# Designing a minibinder against a 4VR domain protein

The target was the 4-vinyl reductase 4VR domain-containing protein from an Actinomycetes bacterium.

Target sequence: MIEVKGKFITLAGSLMSLYPEQRDKADAVLFRRTGKHWNELDPDSFYDTDVYKVFLDAYCEGSITGEKALITLGLNYFPTIKKLGGIPDGIKDELDLIIFSTRSFADDHKGPGIRPIRVIKAEDGDVVLDIPDCGYDCRLGEGVYLGILGMYGIDGGRVEQERCIRKGSSTCEFHITW

Starting binder sequence: NEEKKEEFLEALKGHASEAVDALAALNEDDEDFSFFKFQLSVAVSLYVEEAEKNGVSADDVYDIVEKAVEDYLKRKNQ

This is the structural model for those sequences.
């Protein structure tokens, strides 16, 4: 079974603040699964990614944009991580931070098939990543990479999925261009 | 379909009002304000994409969001 650090569930909940009714509905699902509210999870413990999946899916069910609501949550993942001191010294640009995110993925997940995100291509303005199936919706990742680009002043970037687990592939392949 | 369009508009009005109220509850000097303002701006772009599927124009989306801001300011000034 694949697991994710609780801090990412608590981070997602904090980033749902614009839509407190949707968060409350998602939190009710989380509470039924864990006996704890989103902000009561232990940030350093590992939780079944199915817990994270149902929390995120329930949030999306209340949204008029469906799963694209996860894009908006992902935008502030790395800005928040930076605010909390979670980005090491020496990250100088968007490419460096994208590459850092591929290594940190393996520290934040646990279980069969977990590995660093594979970098298929990494050039200025053109990155292709291969992300293993973690059990939760990959639209969150789309937002995460757009958010990284935004941290370095890039507002015209694109994140597209070349391959998607939801379409029968074994992994999600993200093509990030700017 | 006018029924589908009307349902989308009502849901959008509710979402816009909720988001504006939540953002307005934050101090403008708070770092979180800028995070959520950015999040809302992207959400509005996604609303436009979804609206076009439901026969709702981008201008209608912008009008609804602007109306939510105006309604908040009206309540604040009372």
């Amino acid at each position: 079974m694949i697991e994710v650090k609780g801090k990412f569930i608590t981070l997602a909940g904090s980033l749902m603040s614009l839509y407190p009714e949707q968060r409350d509905k998602a939190d009710a699902v989380l509470f039924r699964r864990t006996g704890k509210h989103w902000n009561e999870l232990d940030p350093d413990s590992f939780y079944d990614t199915d817990v994270y999946k149902v929390f995120l899916d329930a949030y999306c069910e209340g949204s008029i944009t469906g799963e694209k609501a996860l894009i908006t949550l992902g935008l502030n993942y790395f800005p928040t991580i930076k605010k909390l001191g979670g980005i090491p010294d020496g990250i100088k640009d968007e490419l460096d931070l994208i590459i850092f995110s591929t290594r940190s993925f393996a520290d934040d997940h646990k279980g069969p098939g977990i590995r660093p995100i594979r970098v298929i291509k990494a050039e200025d303005g053109d990155v292709v990543l291969d992300i293993p199936d973690c059990g939760y919706d990959c639209r969150l990742g789309e937002g995460v990479y757009l958010g990284i680009l935004g941290m370095y002043g890039i507002d015209g970037g694109r994140v597209e999925q070349e391959r998607c687990i939801r379409k029968g592939s074994s992994t999600c392949e993200f093509h990030i261009t700017w | 379909n006018e029924e589908k369009k009307e349902e989308f508009l009502e849901a959008l009005k509710g979402h816009a009002s909720e988001a504006v109220d939540a953002l307005a509850a934050l101090n403008e000097d708070d770092e979180d304000f800028s995070f959520f303002k950015f999040q809302l701006s992207v959400a509005v772009s996604l609303y436009v994409e979804e609206a076009e599927k439901n026969g709702v124009s981008a201008d209608d989306v912008y009008d609804i969001v602007e109306k939510a801001v105006e309604d908040y300011l009206k309540r604040k000034n009372q």

All structures and binding outcomes described here were computer predictions, not measurements.

Round 1. Replacing F8→L in the binder's first helix and E49→K in its second gave a design that ranked far lower than the start. L8 still rested against target I64, but K49 lost the salt bridge to target K68. Placing a positive charge near that lysine was a plausible cause, although neither replacement was tested alone.

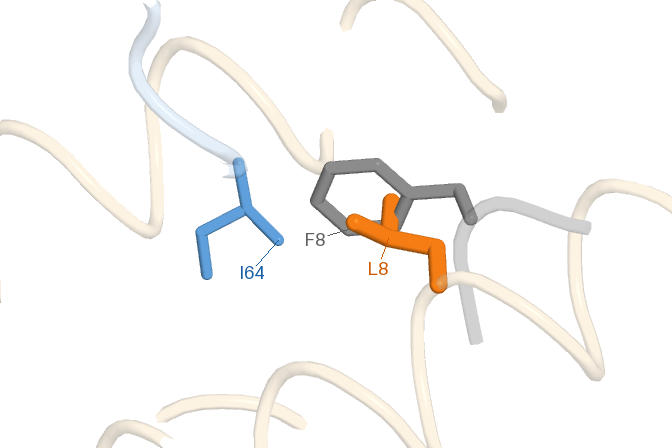
F8→L beside target I64, with the old side chain in gray, the new one in orange and the target's residues in blue. The close-ups each come from a single predicted structure, whose polar contacts are dashed; the discussion ignores those that don't recur across predictions.

Round 2. With L12→A in the first helix and F36→V in the second, the design ranked far lower than the start. L12 had covered target I64, and F36 had lain against target L15, S17 and L18. The variant could not be placed reliably on the target, perhaps because both helices had lost nonpolar surface.

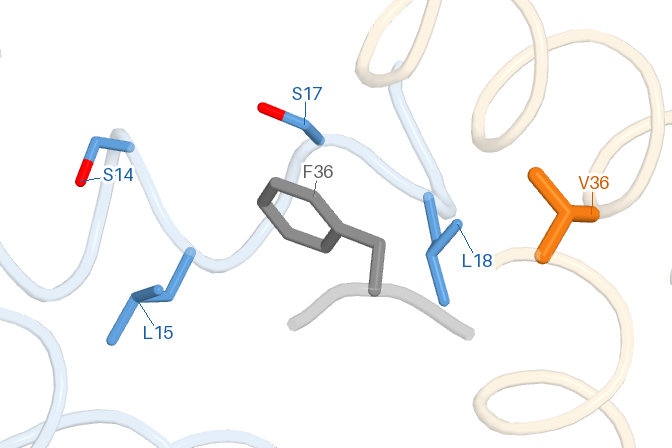
F36→V, laid onto the earlier design's pose, near target S14, L15, S17 and L18.

Round 3. The combination of L23→Y in the first helix, E31→R in the loop, and V42→F and E50→N in the second helix ranked far lower. Binder V42 had touched target L75, and E31 had touched target K83. Crowding at the former site or charge repulsion at the latter was conceivable, but no trustworthy complex emerged to show either.

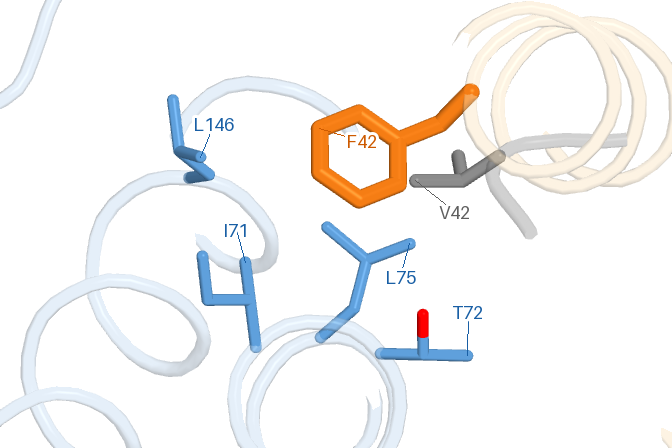
V42→F near target I71, T72, L75 and L146.

Round 4. H15→S in the first helix, with F35→A, F38→L and E49→M in the second, ranked far lower. The replacements removed a histidine that hydrogen-bonded to target Q22, rings that met target P79 and L75, and the charge paired with target K68. The new binding mode was uncertain, so these losses could not be weighed separately.

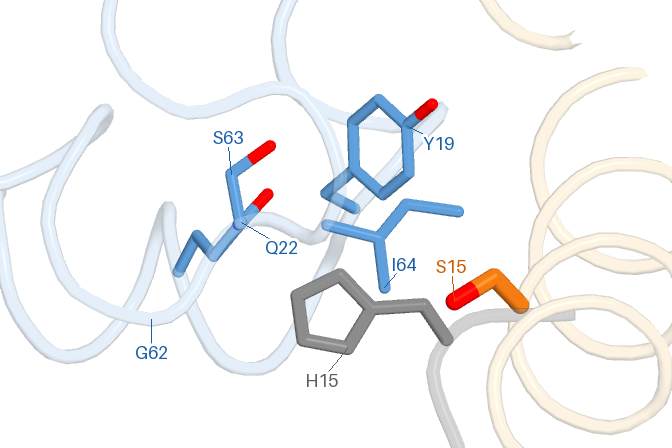
H15→S near target Y19, Q22, G62, S63 and I64.

Round 5. H15→F, D32→P, F36→Q and L46→F, spread over both helices and the loop, left the ranking essentially unchanged. F15 kept packing but gave up the histidine's hydrogen bonds, P32 lost a salt bridge to target K83, and Q36 made no lasting contact. F46, however, reached beyond target K68 to T65, I71 and T72. Gains and losses may have cancelled, and the start remained the running best.

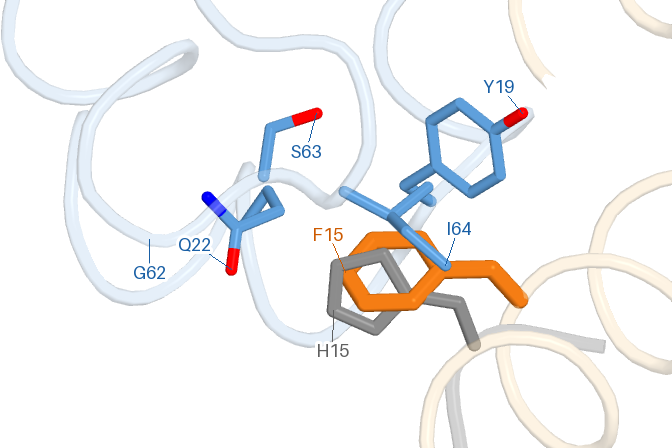
H15→F near target Y19, Q22, S63 and I64.

Round 6. On its own, F35→S in the second helix ranked far lower. Serine preserved the backbone hydrogen bond to target N76 but lost the ring's packing against target N76 and P79. This suggested that the position's value lay in its large nonpolar side chain.

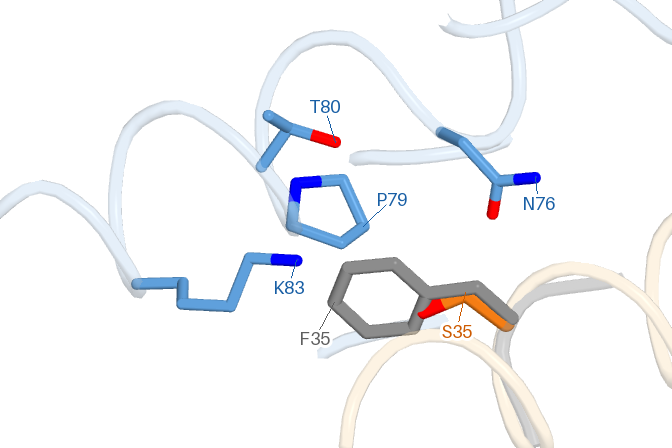
F35→S near target N76, P79, T80 and K83.

Round 7. A design with F8→I in the first helix and F36→Y, Q39→E and A43→E in the second ranked lower. The binder shifted, with I8 still on target I64 and E43 against target T72. Y36 lost the patch around target L18, while E39 kept a hydrogen bond to target N76 but lost the one to the target's L15 backbone. Withdrawal from that patch may have contributed.

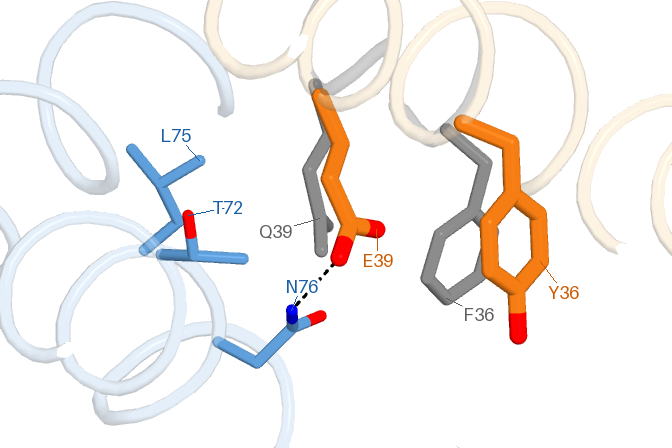
Q39→E and F36→Y, with the old binder laid onto the new pose, near target T72, L75 and N76.

Round 8. Q39→N and S41→R, both in the second helix, ranked higher and gave a new running best. The shorter N39 retained the hydrogen bond to target N76 while releasing target L15 and L18, which binder L26 and L23 now covered, respectively. R41 formed a salt bridge to target D155, where serine had lacked a partner. Either the repacking or the charge pair could have helped.

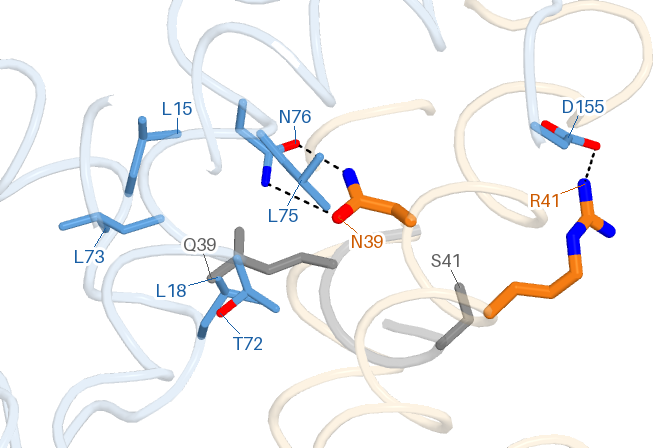
Q39→N and S41→R with target L15, L18, T72, N76 and D155.

Round 9. L46→F alone, in the second helix, ranked higher and was carried forward. Leucine had contacted target K68 and I71, and phenylalanine added target T65 and T72. Threonine methyl groups and the hydrocarbon stem of lysine offer nonpolar surface, and the broader ring probably covered it better. The gain came despite a lost hydrogen bond between binder Y47 and target Y19.

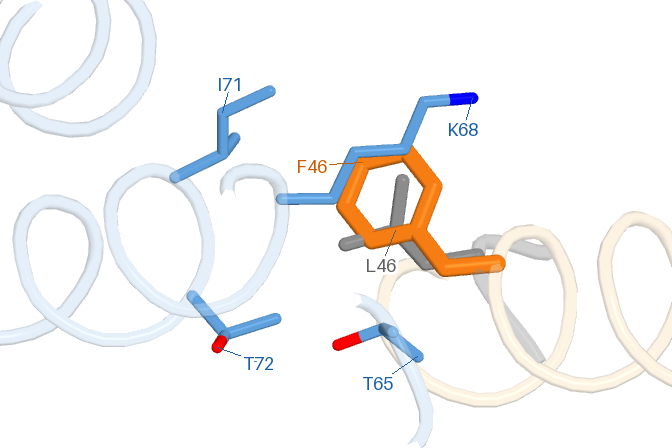
L46→F among target T65, K68, I71 and T72.

Round 10. H15→G and A22→Y in the first helix, with R41→I and A43→G in the second, ranked far lower than the running best. Y22 gained a hydrogen bond to the target's S14 backbone, but G15 abandoned target Y19 and I64, and I41 lost the bridge to target D155. Glycine also tends to destabilize helices, which may have compounded the lost packing.

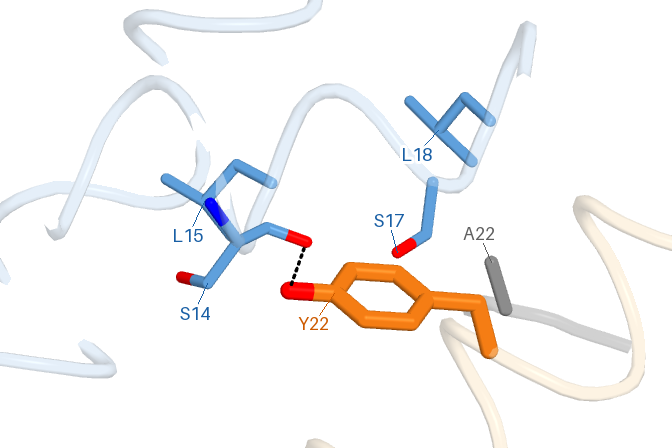
A22→Y near target S14, L15, S17 and L18.

Round 11. After the second-helix replacements F35→I and Y47→N, the design ranked far lower. In the running best, F35 lay against target P79, G147, G150 and M151, and Y47 against target T65. No dependable placement was found for the variant. Branched isoleucine may have fitted the glycine-lined surface poorly, although Y47→N could also have been responsible.

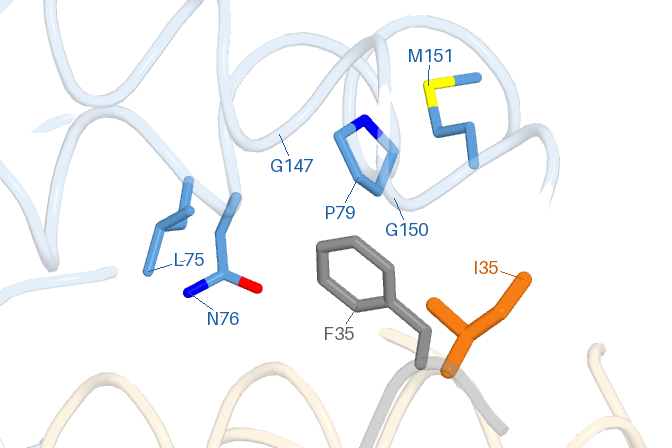
F35→I near target P79, G147, G150 and M151.

Round 12. E18→D in the first helix ranked about level with the running best and was not kept. Both side chains touched target P20. The shorter aspartate no longer sat close to the like charge of target E21, so that repulsion appeared to matter little.

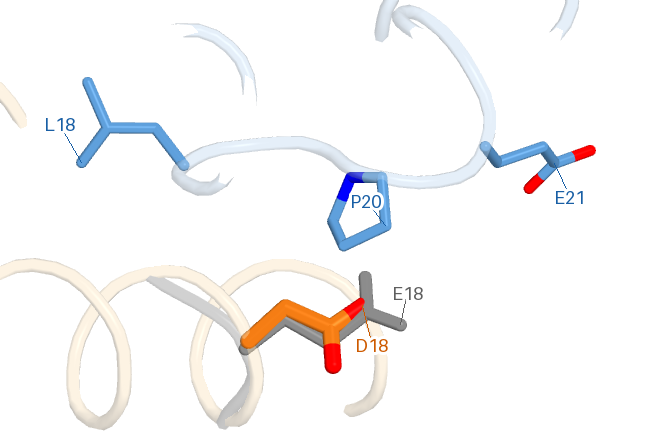
E18→D near target L18, P20 and E21.

Round 13. N1→G at the amino terminus, A11→L and A19→F in the first helix, and A43→N in the second together ranked higher, becoming the running best. The alanines had only grazed the target. Now L11 met target I64, F19 spanned target L18 and T72, and N43 both touched and hydrogen-bonded to that threonine. G1 stayed out of contact. Filling underused space probably helped, but no single replacement could be credited.

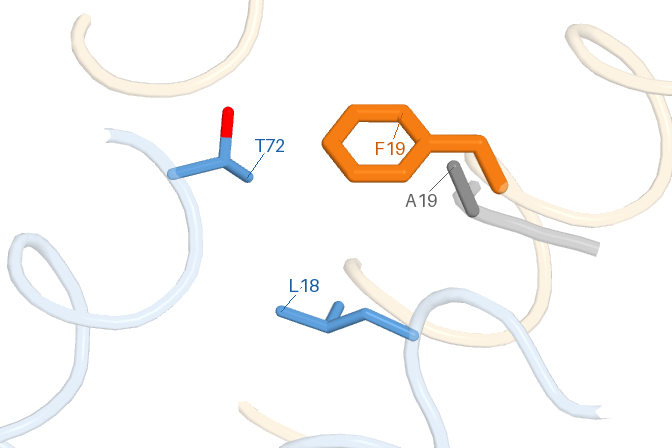
A19→F beside target L18 and T72.

Round 14. A22→V and L23→I in the first helix, D29→L in the loop and F46→Q in the second helix ranked far lower. V22 added contact with target S17, but I23 drew back from target L18 and L29 found no partner. Q46 kept target K68 while losing T65 and I71, consistent with a preference there for a broad nonpolar ring.

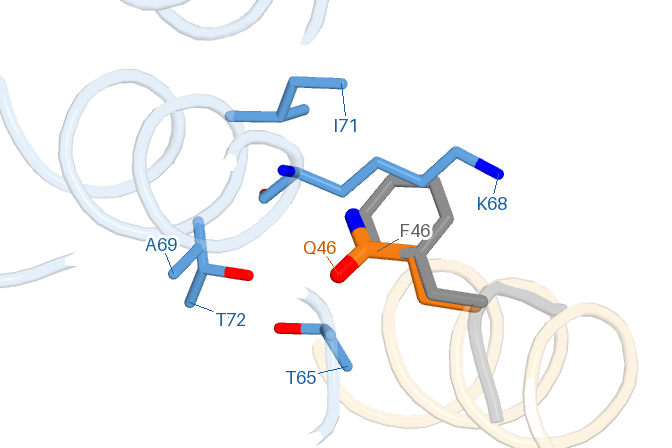
F46→Q among target T65, K68, I71 and T72.

Round 15. Combining D29→G in the loop with F35→M, N39→S and F46→L in the second helix produced a lower ranking. M35 retained much of the ring's packing but missed target G147, S39 lost the hydrogen bond to target N76, and L46 no longer reached target T65. Binder position 29 contributed little contact either way. Several modest losses may have added up.

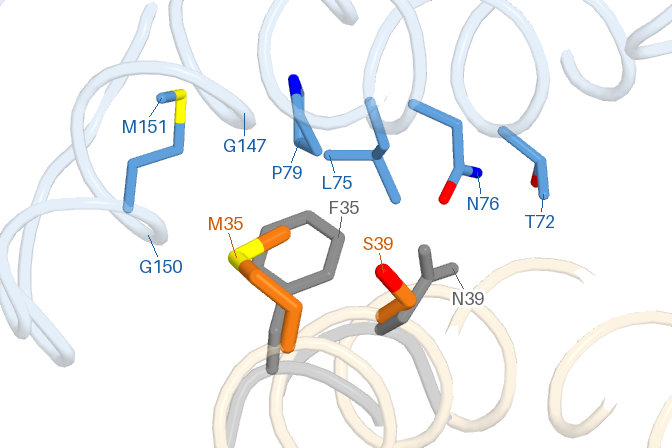
F35→M and N39→S near target L75, N76, P79, G147, G150 and M151.

Round 16. L26→F, late in the first helix, ranked lower. The ring preserved contact with target L15 and L18, and the backbone hydrogen bond to target K83 survived, but packing against target N76 disappeared. Leucine's shape apparently suited this site better, and contacts gained elsewhere did not compensate.

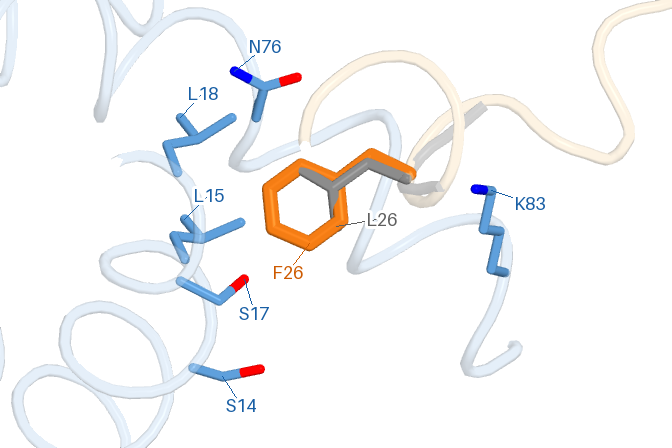
L26→F near target L15, L18, N76 and K83.

Round 17. R41→A in the second helix made no clear difference to the ranking, and the running best kept arginine. Alanine lost the salt bridge to target D155 and supplied nothing in its place. The bridge thus seemed dispensable in this background, hinting that Q39→N had mattered more in round 8.

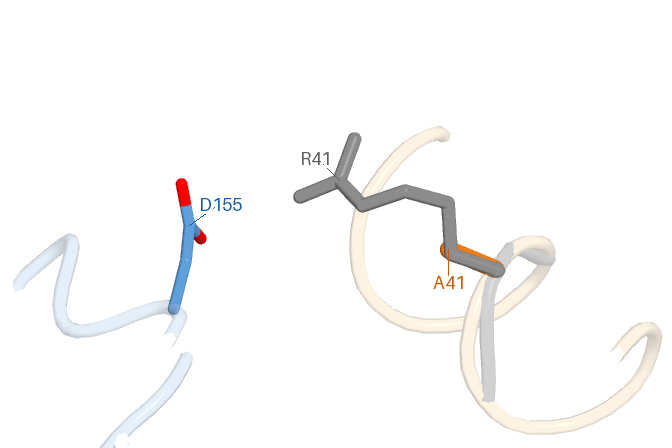
R41→A beside target D155.

The best design overall came from round 13 and ranked far higher than the start. It carried N1→G, A11→L, A19→F, Q39→N, S41→R, A43→N and L46→F, and its interface was predicted with confidence.

Final binder sequence: GEEKKEEFLELLKGHASEFVDALAALNEDDEDFSFFKFNLRVNVSFYVEEAEKNGVSADDVYDIVEKAVEDYLKRKNQ

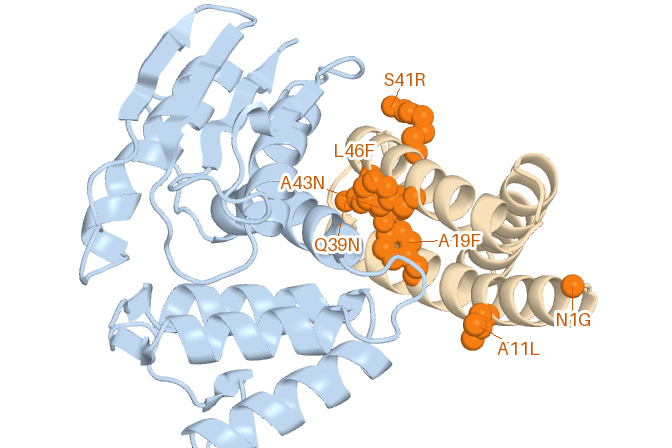
The whole final complex, with the target in pale blue, the binder in pale orange and side chains that differ from the start as orange spheres.

The predictions favored well-fitted nonpolar side chains along both binder helices. The clearest evidence supported phenylalanine at position 35, over target P79, G147, G150 and M151; phenylalanine at 46, against target T65, K68 and I71; and leucine at 26, against target L15, L18 and N76. Less directly supported were binder F8, L11, L12 and H15 around target I64, binder F19 and L23 on target L18, binder F38 on target L146 and G150, and binder V42 on target L75. The favored polar partners were asparagines at 39 and 43, hydrogen-bonded to target N76 and T72, and glutamate at 49 opposite target K68. Position 41 tolerated alanine, and position 18 accepted either acidic residue.

The predictions argued against a small polar residue at binder position 35 and phenylalanine at 26. On the less certain evidence of combined replacements, they also discouraged glutamine at 46, lysine at 49, glycine within the helices, and trimming several nonpolar contacts at once.